# Designing a minibinder against a Vibrio vulnificus DHHA1 protein

The target is a DHHA1 domain-containing protein from Vibrio vulnificus.

Target sequence: MEFCVFESVIAGYTVPTLNCNYMFASDAGNIMAEGVPFSATYQETGGYRKYSLRSVPNGGIDVSEIAAKFGGGGHKHAAGFKIALSELQWLDEPEGASYAL

Starting binder: QSSLSLKGLKRILAKLAAKFVKDPDKEVPVSVTYILRDKKDPSKYIEVVAEGYLKNGELYIDPPEDENYLKMRLIFLN

Structure prediction before any mutation:
Amino acid sequence: MEFCVFESVIAGYTVPTLNCNYMFASDAGNIMAEGVPFSATYQETGGYRKYSLRSVPNGGIDVSEIAAKFGGGGHKHAAGFKIALSELQWLDEPEGASYAL
Amino acid sequence: QSSLSLKGLKRILAKLAAKFVKDPDKEVPVSVTYILRDKKDPSKYIEVVAEGYLKNGELYIDPPEDENYLKMRLIFLN
Repeated sequence: MEFCVFESVIAGYTVPTLNCNYMFASDAGNIMAEGVPFSATYQETGGYRKYSLRSVPNGGIDVSEIAAKFGGGGHKHAAGFKIALSELQWLDEPEGASYAL
Repeated sequence: QSSLSLKGLKRILAKLAAKFVKDPDKEVPVSVTYILRDKKDPSKYIEVVAEGYLKNGELYIDPPEDENYLKMRLIFLN
């Protein structure tokens, strides 16, 4: 088992990001969201990159508003959206610790 | 909009890894790879590997020489 944590730029926010199985998205997202506006986990399946966003009640932002910018939604502290892999034009993962969305 | 710090990423890795440790009181050996952009050739990256251990939700590992890393990868060594 391994964990690869990096930074992504999502809706103008630089946030901690992890590629993980959806089963861990809530736990990992909540851990990473401490001390930042929100966190992002994602999994690539079915031709989509599916993002899960998490924020904490104390200091975190409304992630449903972030997800809505990309056609998704959810709750204030737990939301999601997906992007077709064909629409992603992101650079090499080892060098691209930031994803700009 | 904030950038992650080395201390912040280290704390995140420790807490994530701790979720999968059966006996938190023991030293669990880990390897952490720090991925950095090569300052001499920005199209390339460098990997720096350090070994340490996880104990009671804390990661004990020597810090990298450079704080401009892009990604941290933690692997359990057992």

Every structure and outcome here is computed from a model, so the effects are plausible but have not been measured.

## 1. What does L9F do in the binder's helix?

L9 rests against target V5. With phenylalanine there, predicted affinity rises, and the variant becomes the running best. F9 still meets V5, while binder L16 gains target F24 and binder R11 hydrogen-bonds to the target's I31 backbone. The larger ring may seat the helix better.

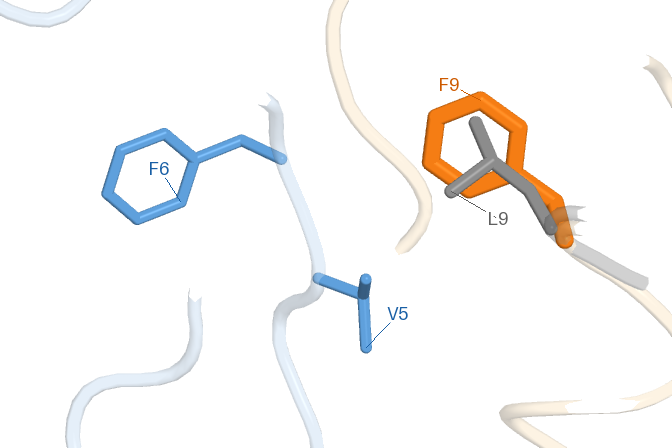
L9F beside target V5 and F6, with the old side chain gray, the new one orange and target residues blue. Only one of the repeated predictions is pictured each time, with dashes for its possible hydrogen bonds; a bond that most other predictions lack is treated as absent in the text.

## 2. Does Q1N matter at the N-terminus?

Q1 only grazes target G12 and T14. Predicted affinity is essentially unchanged, so glutamine stays. N1 hydrogen-bonds to the G12 backbone, but a bond at a chain end may be worth little.

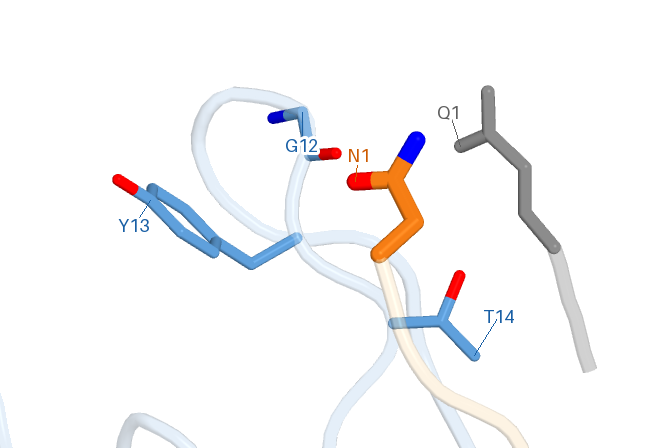
Q1N near target G12, Y13 and T14, with the old binder laid onto the new pose.

## 3. How do G8L and I75T fare together?

Helix residue G8 has no lasting target contact, and I75, in the fourth strand, brushes target M1 and E2. The pair is predicted to stabilize the complex and is carried forward.

L8 lightly touches target E34 and V36, and T75 keeps the same faint contacts. Binder L4 gains target T14 and V15, while binder R11 loses its bond to target I31. Replacing glycine may steady the helix, though neither mutation is tested alone.

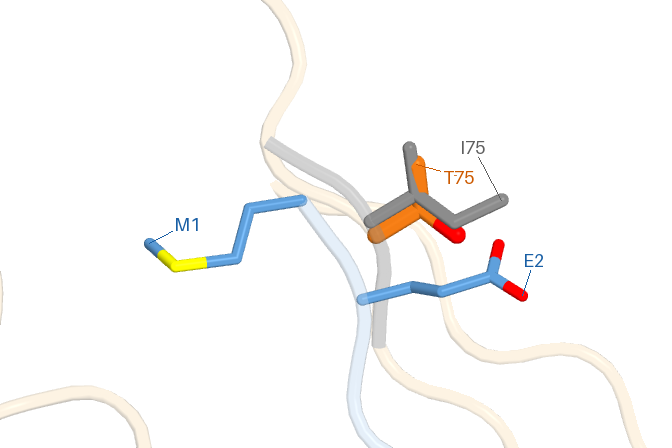
I75T beside target M1 and E2.

## 4. What comes of Q1V, L16W, I35Y and R37I?

Q1 skims the target, and L16 nestles among target F3, F24, A28 and I31. In the first strand, I35 makes no steady contact, while R37 forms a salt bridge with target E93. Predicted affinity falls sharply.

W16 additionally reaches target L18 and D27, but the R37 bridge disappears, as does one between binder K71 and target E95. Lost charge pairs or crowding by tryptophan could outweigh the extra packing.

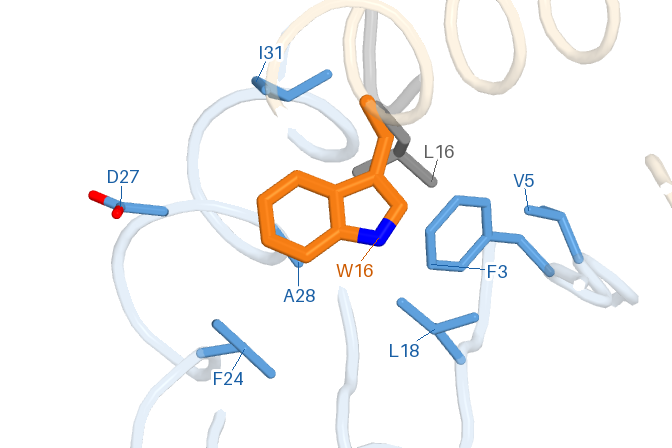
L16W among target F3, L18, F24, D27, A28 and I31.

## 5. How does the complex respond to L13Q and K71H?

L13 lies against target F3 and V5, while K71 leans on target C4 and F6 and pairs with E95. The variant scores far below the running best.

Q13 hydrogen-bonds to the F3 backbone but loses V5, and H71 retains only F6. A polar amide probably suits this greasy patch poorly, and histidine lacks lysine's reach and dependable charge.

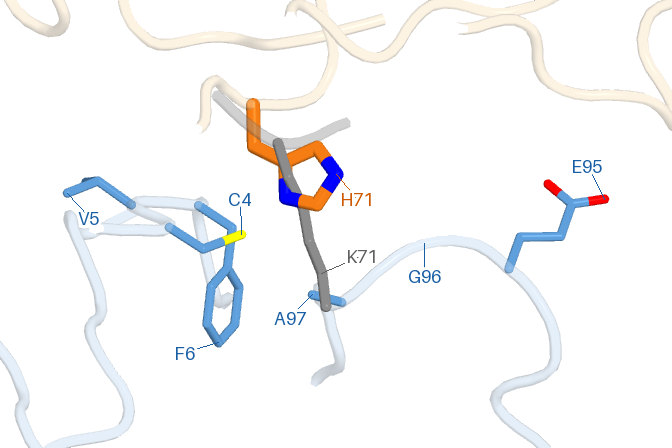
K71H near target C4, F6 and E95.

## 6. What happens with R11Y?

R11 now hydrogen-bonds to the backbone of target E34. Predicted affinity holds about level, and arginine is retained. Y11 bonds to E34 and lies against it, but binder K15 loses its E34 salt bridge and binder L4 loses some packing, so the changes may cancel.

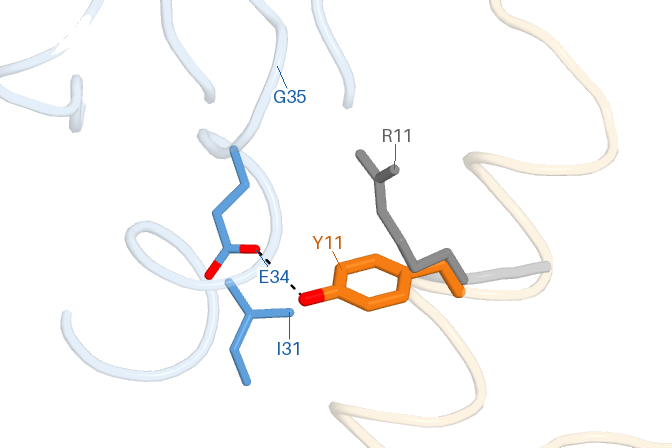
R11Y beside target I31, E34 and G35.

## 7. What is the effect of A17M and M72F?

A17 touches target F3, and M72 pairs backbone to backbone with target V5. The mutations are predicted to destabilize the complex substantially. Both contacts survive, but binder L13 loses target F3. Added bulk may disturb the helix's fit, though the contacts hardly explain so large a drop.

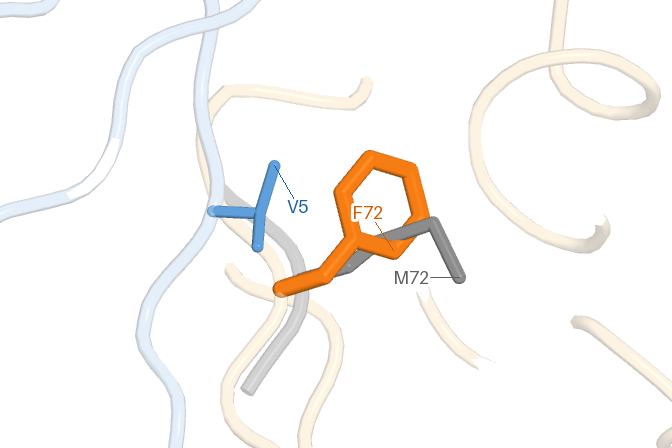
M72F beside target V5.

## 8. Where do L16K and Y45H lead?

L16 occupies the hydrophobic patch around target F3 and F24, and Y45, in the second strand, rests on target P94. Predicted affinity decreases steeply. The model cannot place this binder reliably, so its contacts are unknown. Burying lysine's charge is a plausible cause.

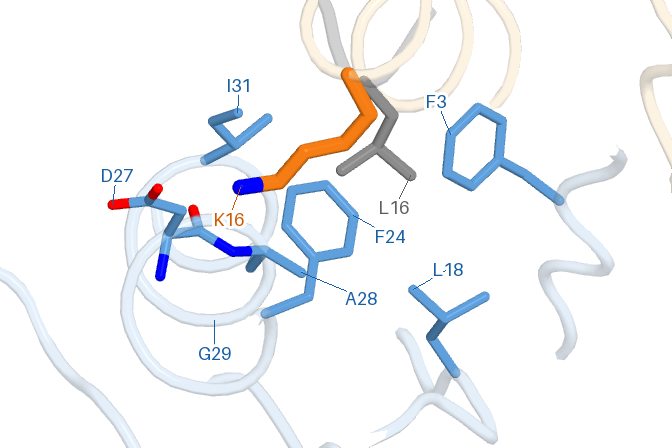
L16K near target F3, F24, A28 and I31, with the variant laid onto the earlier design's pose.

## 9. What does I12F change?

I12 sits in the helix against target V5, P16 and M32. Predicted affinity falls with this single mutation. F12 trades V5 for target I31, binder L4 loses target T14 and V15, and binder K71 loses its salt bridge. The ring seems too bulky to fit without shifting the binder.

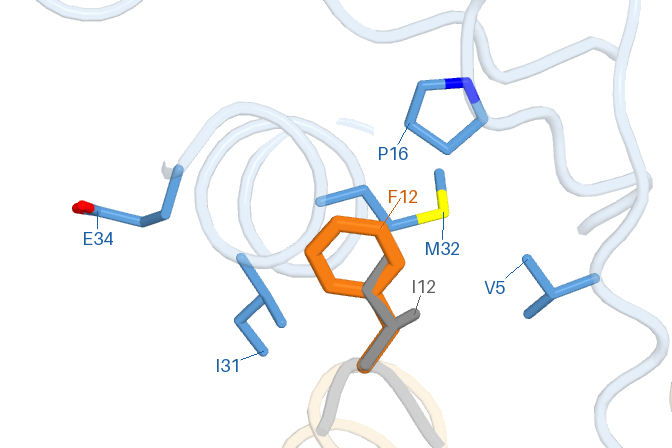
I12F among target V5, P16, I31 and M32.

## 10. What does Q1N show on a repeat?

Q1 still brushes target G12 and T14. The variant scores on a par with the running best and is set aside. This time N1 merely skims target V9, G12 and T14, suggesting that its earlier hydrogen bond is dispensable.

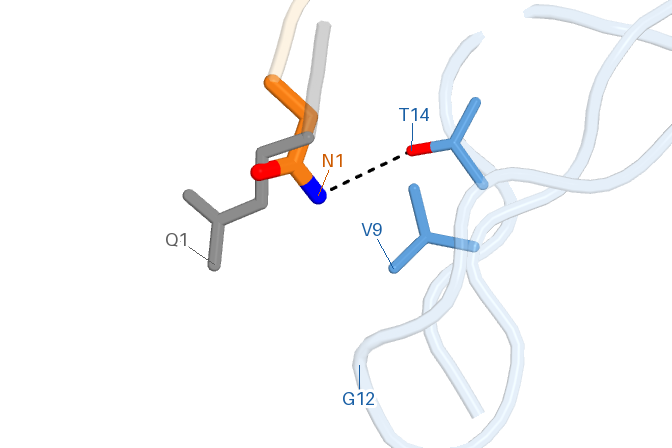
Q1N near target V9, G12 and T14.

## 11. How do S3P, I12V, S43R and F76W combine?

S3 grazes target E7, I12 meets target V5, P16 and M32, S43 has no steady partner, and F76 lies on target M1. The result is a large decrease in predicted affinity.

W76 adds target F3, V12 loses P16, and the other two gain nothing. Valine may underfill its site, but its share of the loss cannot be separated.

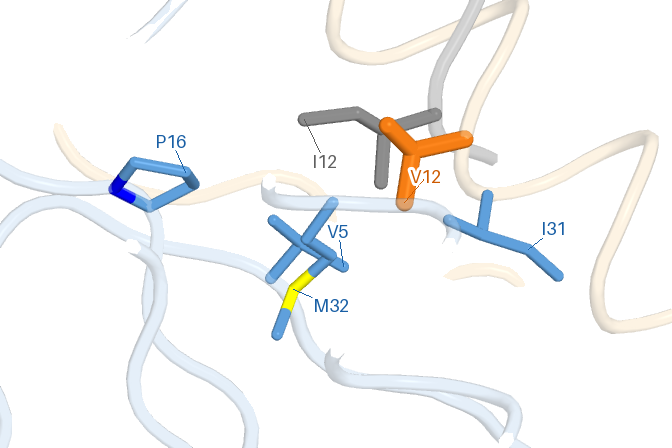
I12V among target V5, P16, I31 and M32.

## 12. What follows from L8R, F9L, I61F and F76L?

L8 lightly touches target E34 and V36, F9 now covers target V5 and F6, I61 has no lasting contact, and F76 meets target M1. Predicted affinity drops far below that of the running best.

R8 and F61 add no contacts, while L76 gains a backbone hydrogen bond with M1. L9 loses F6, and binder L4 and I12 lose packing along target T14 to P16. Undoing the helpful L9F probably contributes.

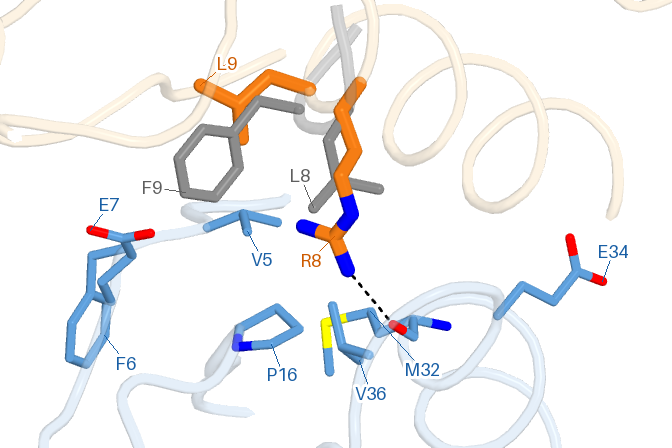
F9L and L8R near target V5, F6, E34 and V36.

## 13. What do D25N and K71P bring?

Loop residue D25 has no steady contact, whereas K71 engages target C4, F6 and E95. Predicted affinity decreases. N25 remains uninvolved, P71 only grazes target V5, and binder L4 loses its hydrogen bond to target E7. Proline removes the charge and may also distort the strand.

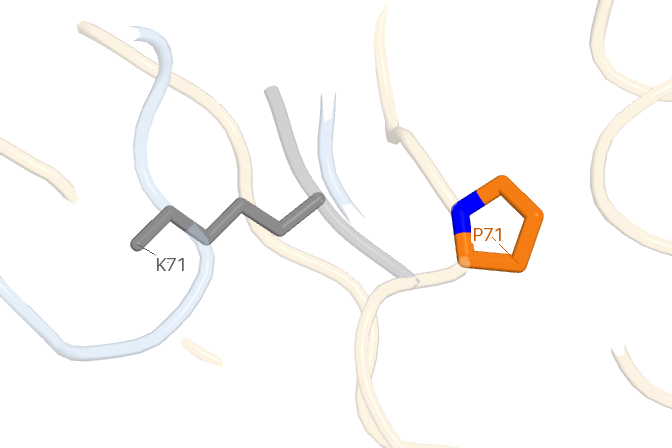
K71P, with the old binder laid onto the new pose.

## 14. How does L16K behave alongside T75V?

L16 contacts target F3, F24, A28 and I31, while T75 skims target M1 and E2. This variant scores far below the running best, again without a trustworthy binding position. L16K is common to both such cases, which strengthens the inference that this patch rejects a charge.

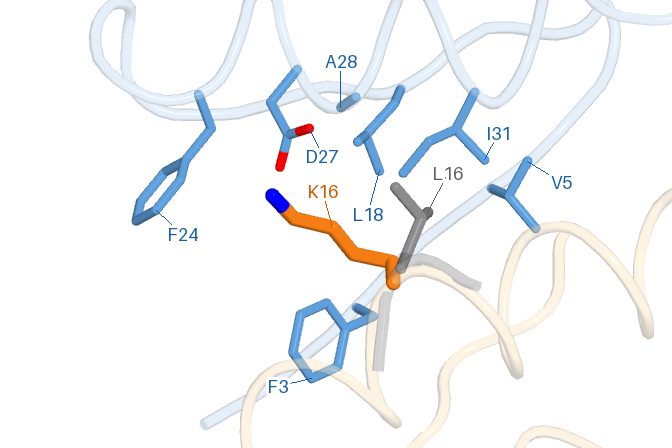
L16K among target F3, F24, A28 and I31.

## 15. What about F9L, Y45K, L70I and T75I?

F9 rests on target V5 and F6, and Y45 on target P94. L70 brushes target F6 and E7, as T75 does target M1 and E2. Together the mutations are predicted to destabilize the complex.

I70 and I75 keep those light contacts, but L9 and K45 now only graze the target. Losing both aromatic rings is the likeliest explanation.

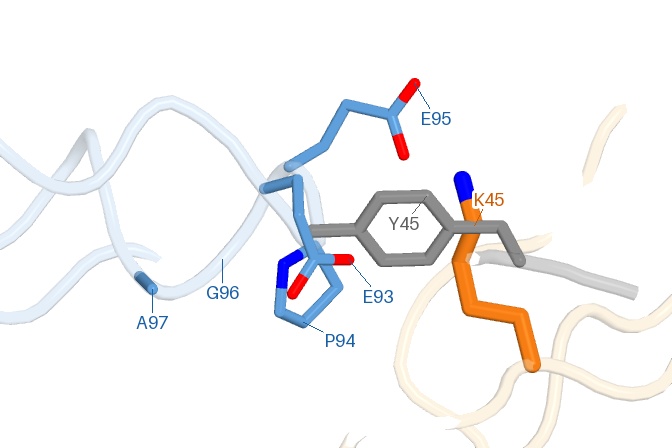
Y45K near target E93, P94 and E95.

## 16. How do Q1N, S2P, F76L and L77E play out?

Q1 and S2 skim the target around T14, F76 lies on target M1, and L77 has no steady partner. Predicted affinity increases, and all four mutations enter the running best.

L76 forms a backbone hydrogen bond with M1, and binder R11 settles against target E34. P2 brushes target E7, while N1 and E77 make no lasting contact. Longer strand pairing may help, but variant 12 has the same bond and fares badly, so no single mutation earns the credit.

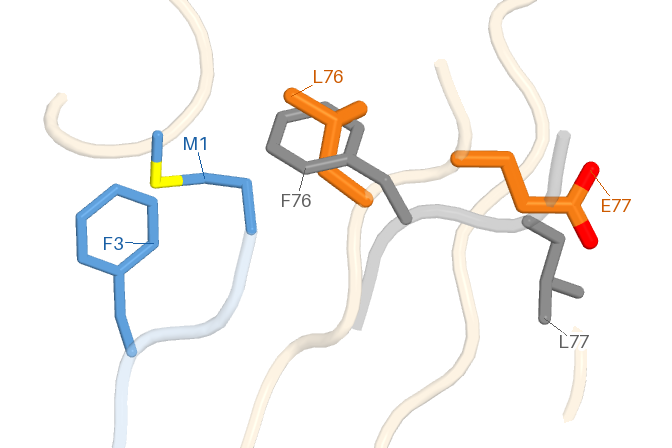
F76L and L77E near target M1 and F3.

## 17. What results from L70A and K71P?

In the new running best, L70 meets target P94, while K71 contacts target C4, F6, P94 and E95 and bonds to the E95 backbone. Predicted affinity falls a long way. A70 loses contact and P71 scarcely reaches target V5, which probably releases the target's C-terminal loop.

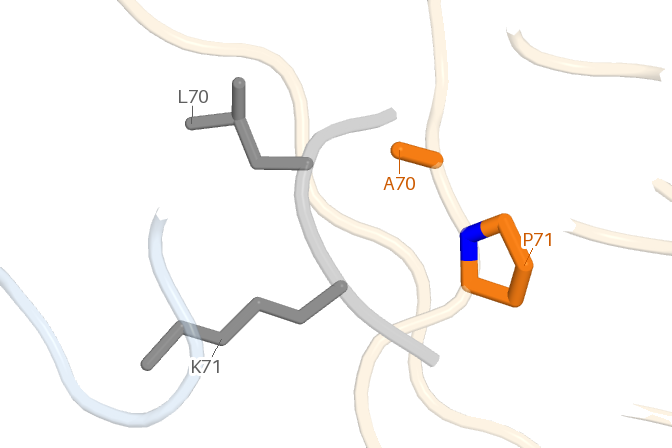
K71P and L70A, with the old binder laid onto the new pose.

## 18. What do F20M and R37H do?

F20 sits against target M1, F3 and F24. R37 pairs with target E93 and bonds to the D92 backbone. The variant is predicted to destabilize the complex greatly. M20 keeps the same neighbors while H37 loses both partners, pointing to the missing arginine, although methionine may also fit less snugly than a ring.

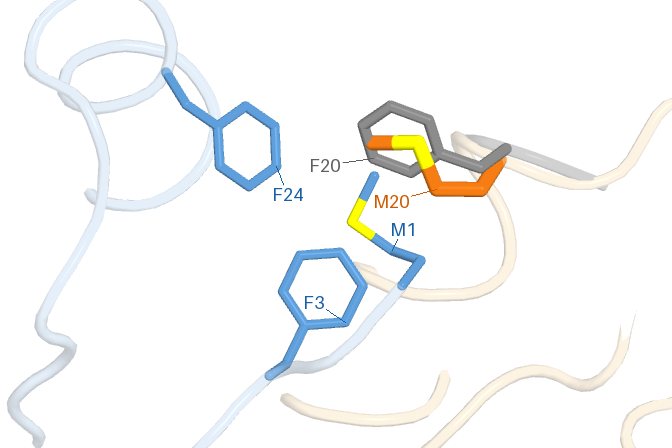
F20M beside target M1, F3 and F24.

## What this target wants from a binder

The best design is variant 16, which carries Q1N, S2P, G8L, L9F, I75T, F76L and L77E. Its predicted affinity is far above the starting binder's, and its interface is modelled with confidence.

Final binder: NPSLSLKLFKRILAKLAAKFVKDPDKEVPVSVTYILRDKKDPSKYIEVVAEGYLKNGELYIDPPEDENYLKMRLTLEN

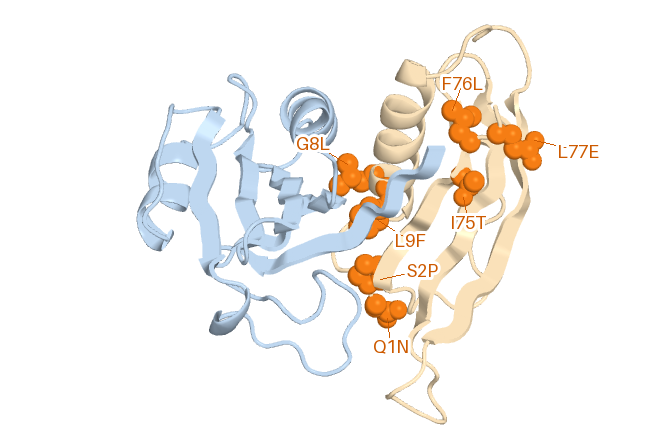
The final complex, with the target pale blue, the binder pale orange and side chains that differ from the start as orange spheres.

The predictions favor a helix with a hydrophobic face, made of binder F9, I12, L13, L16 and F20, covering the target around F3, V5, F24, I31 and M32. Single mutations support phenylalanine over leucine at 9 and isoleucine over phenylalanine at 12. Combined mutations suggest keeping leucine at 13 and 16, alanine at 17 and a ring at 20.

They also favor strand pairing, with the backbones of binder M72, L74 and L76 bonded to target V5, F3 and M1. Long, positive side chains suit the acidic surroundings: binder K15 meets target E34, and binder K19 meets target D27. Binder R37, K71 and aromatic Y45 hold the target's D92 to E95 loop.

The changes to avoid, on these predictions, are lysine at binder position 16, proline at 71, extra bulk at 12 and, less certainly, the loss of arginine at 37.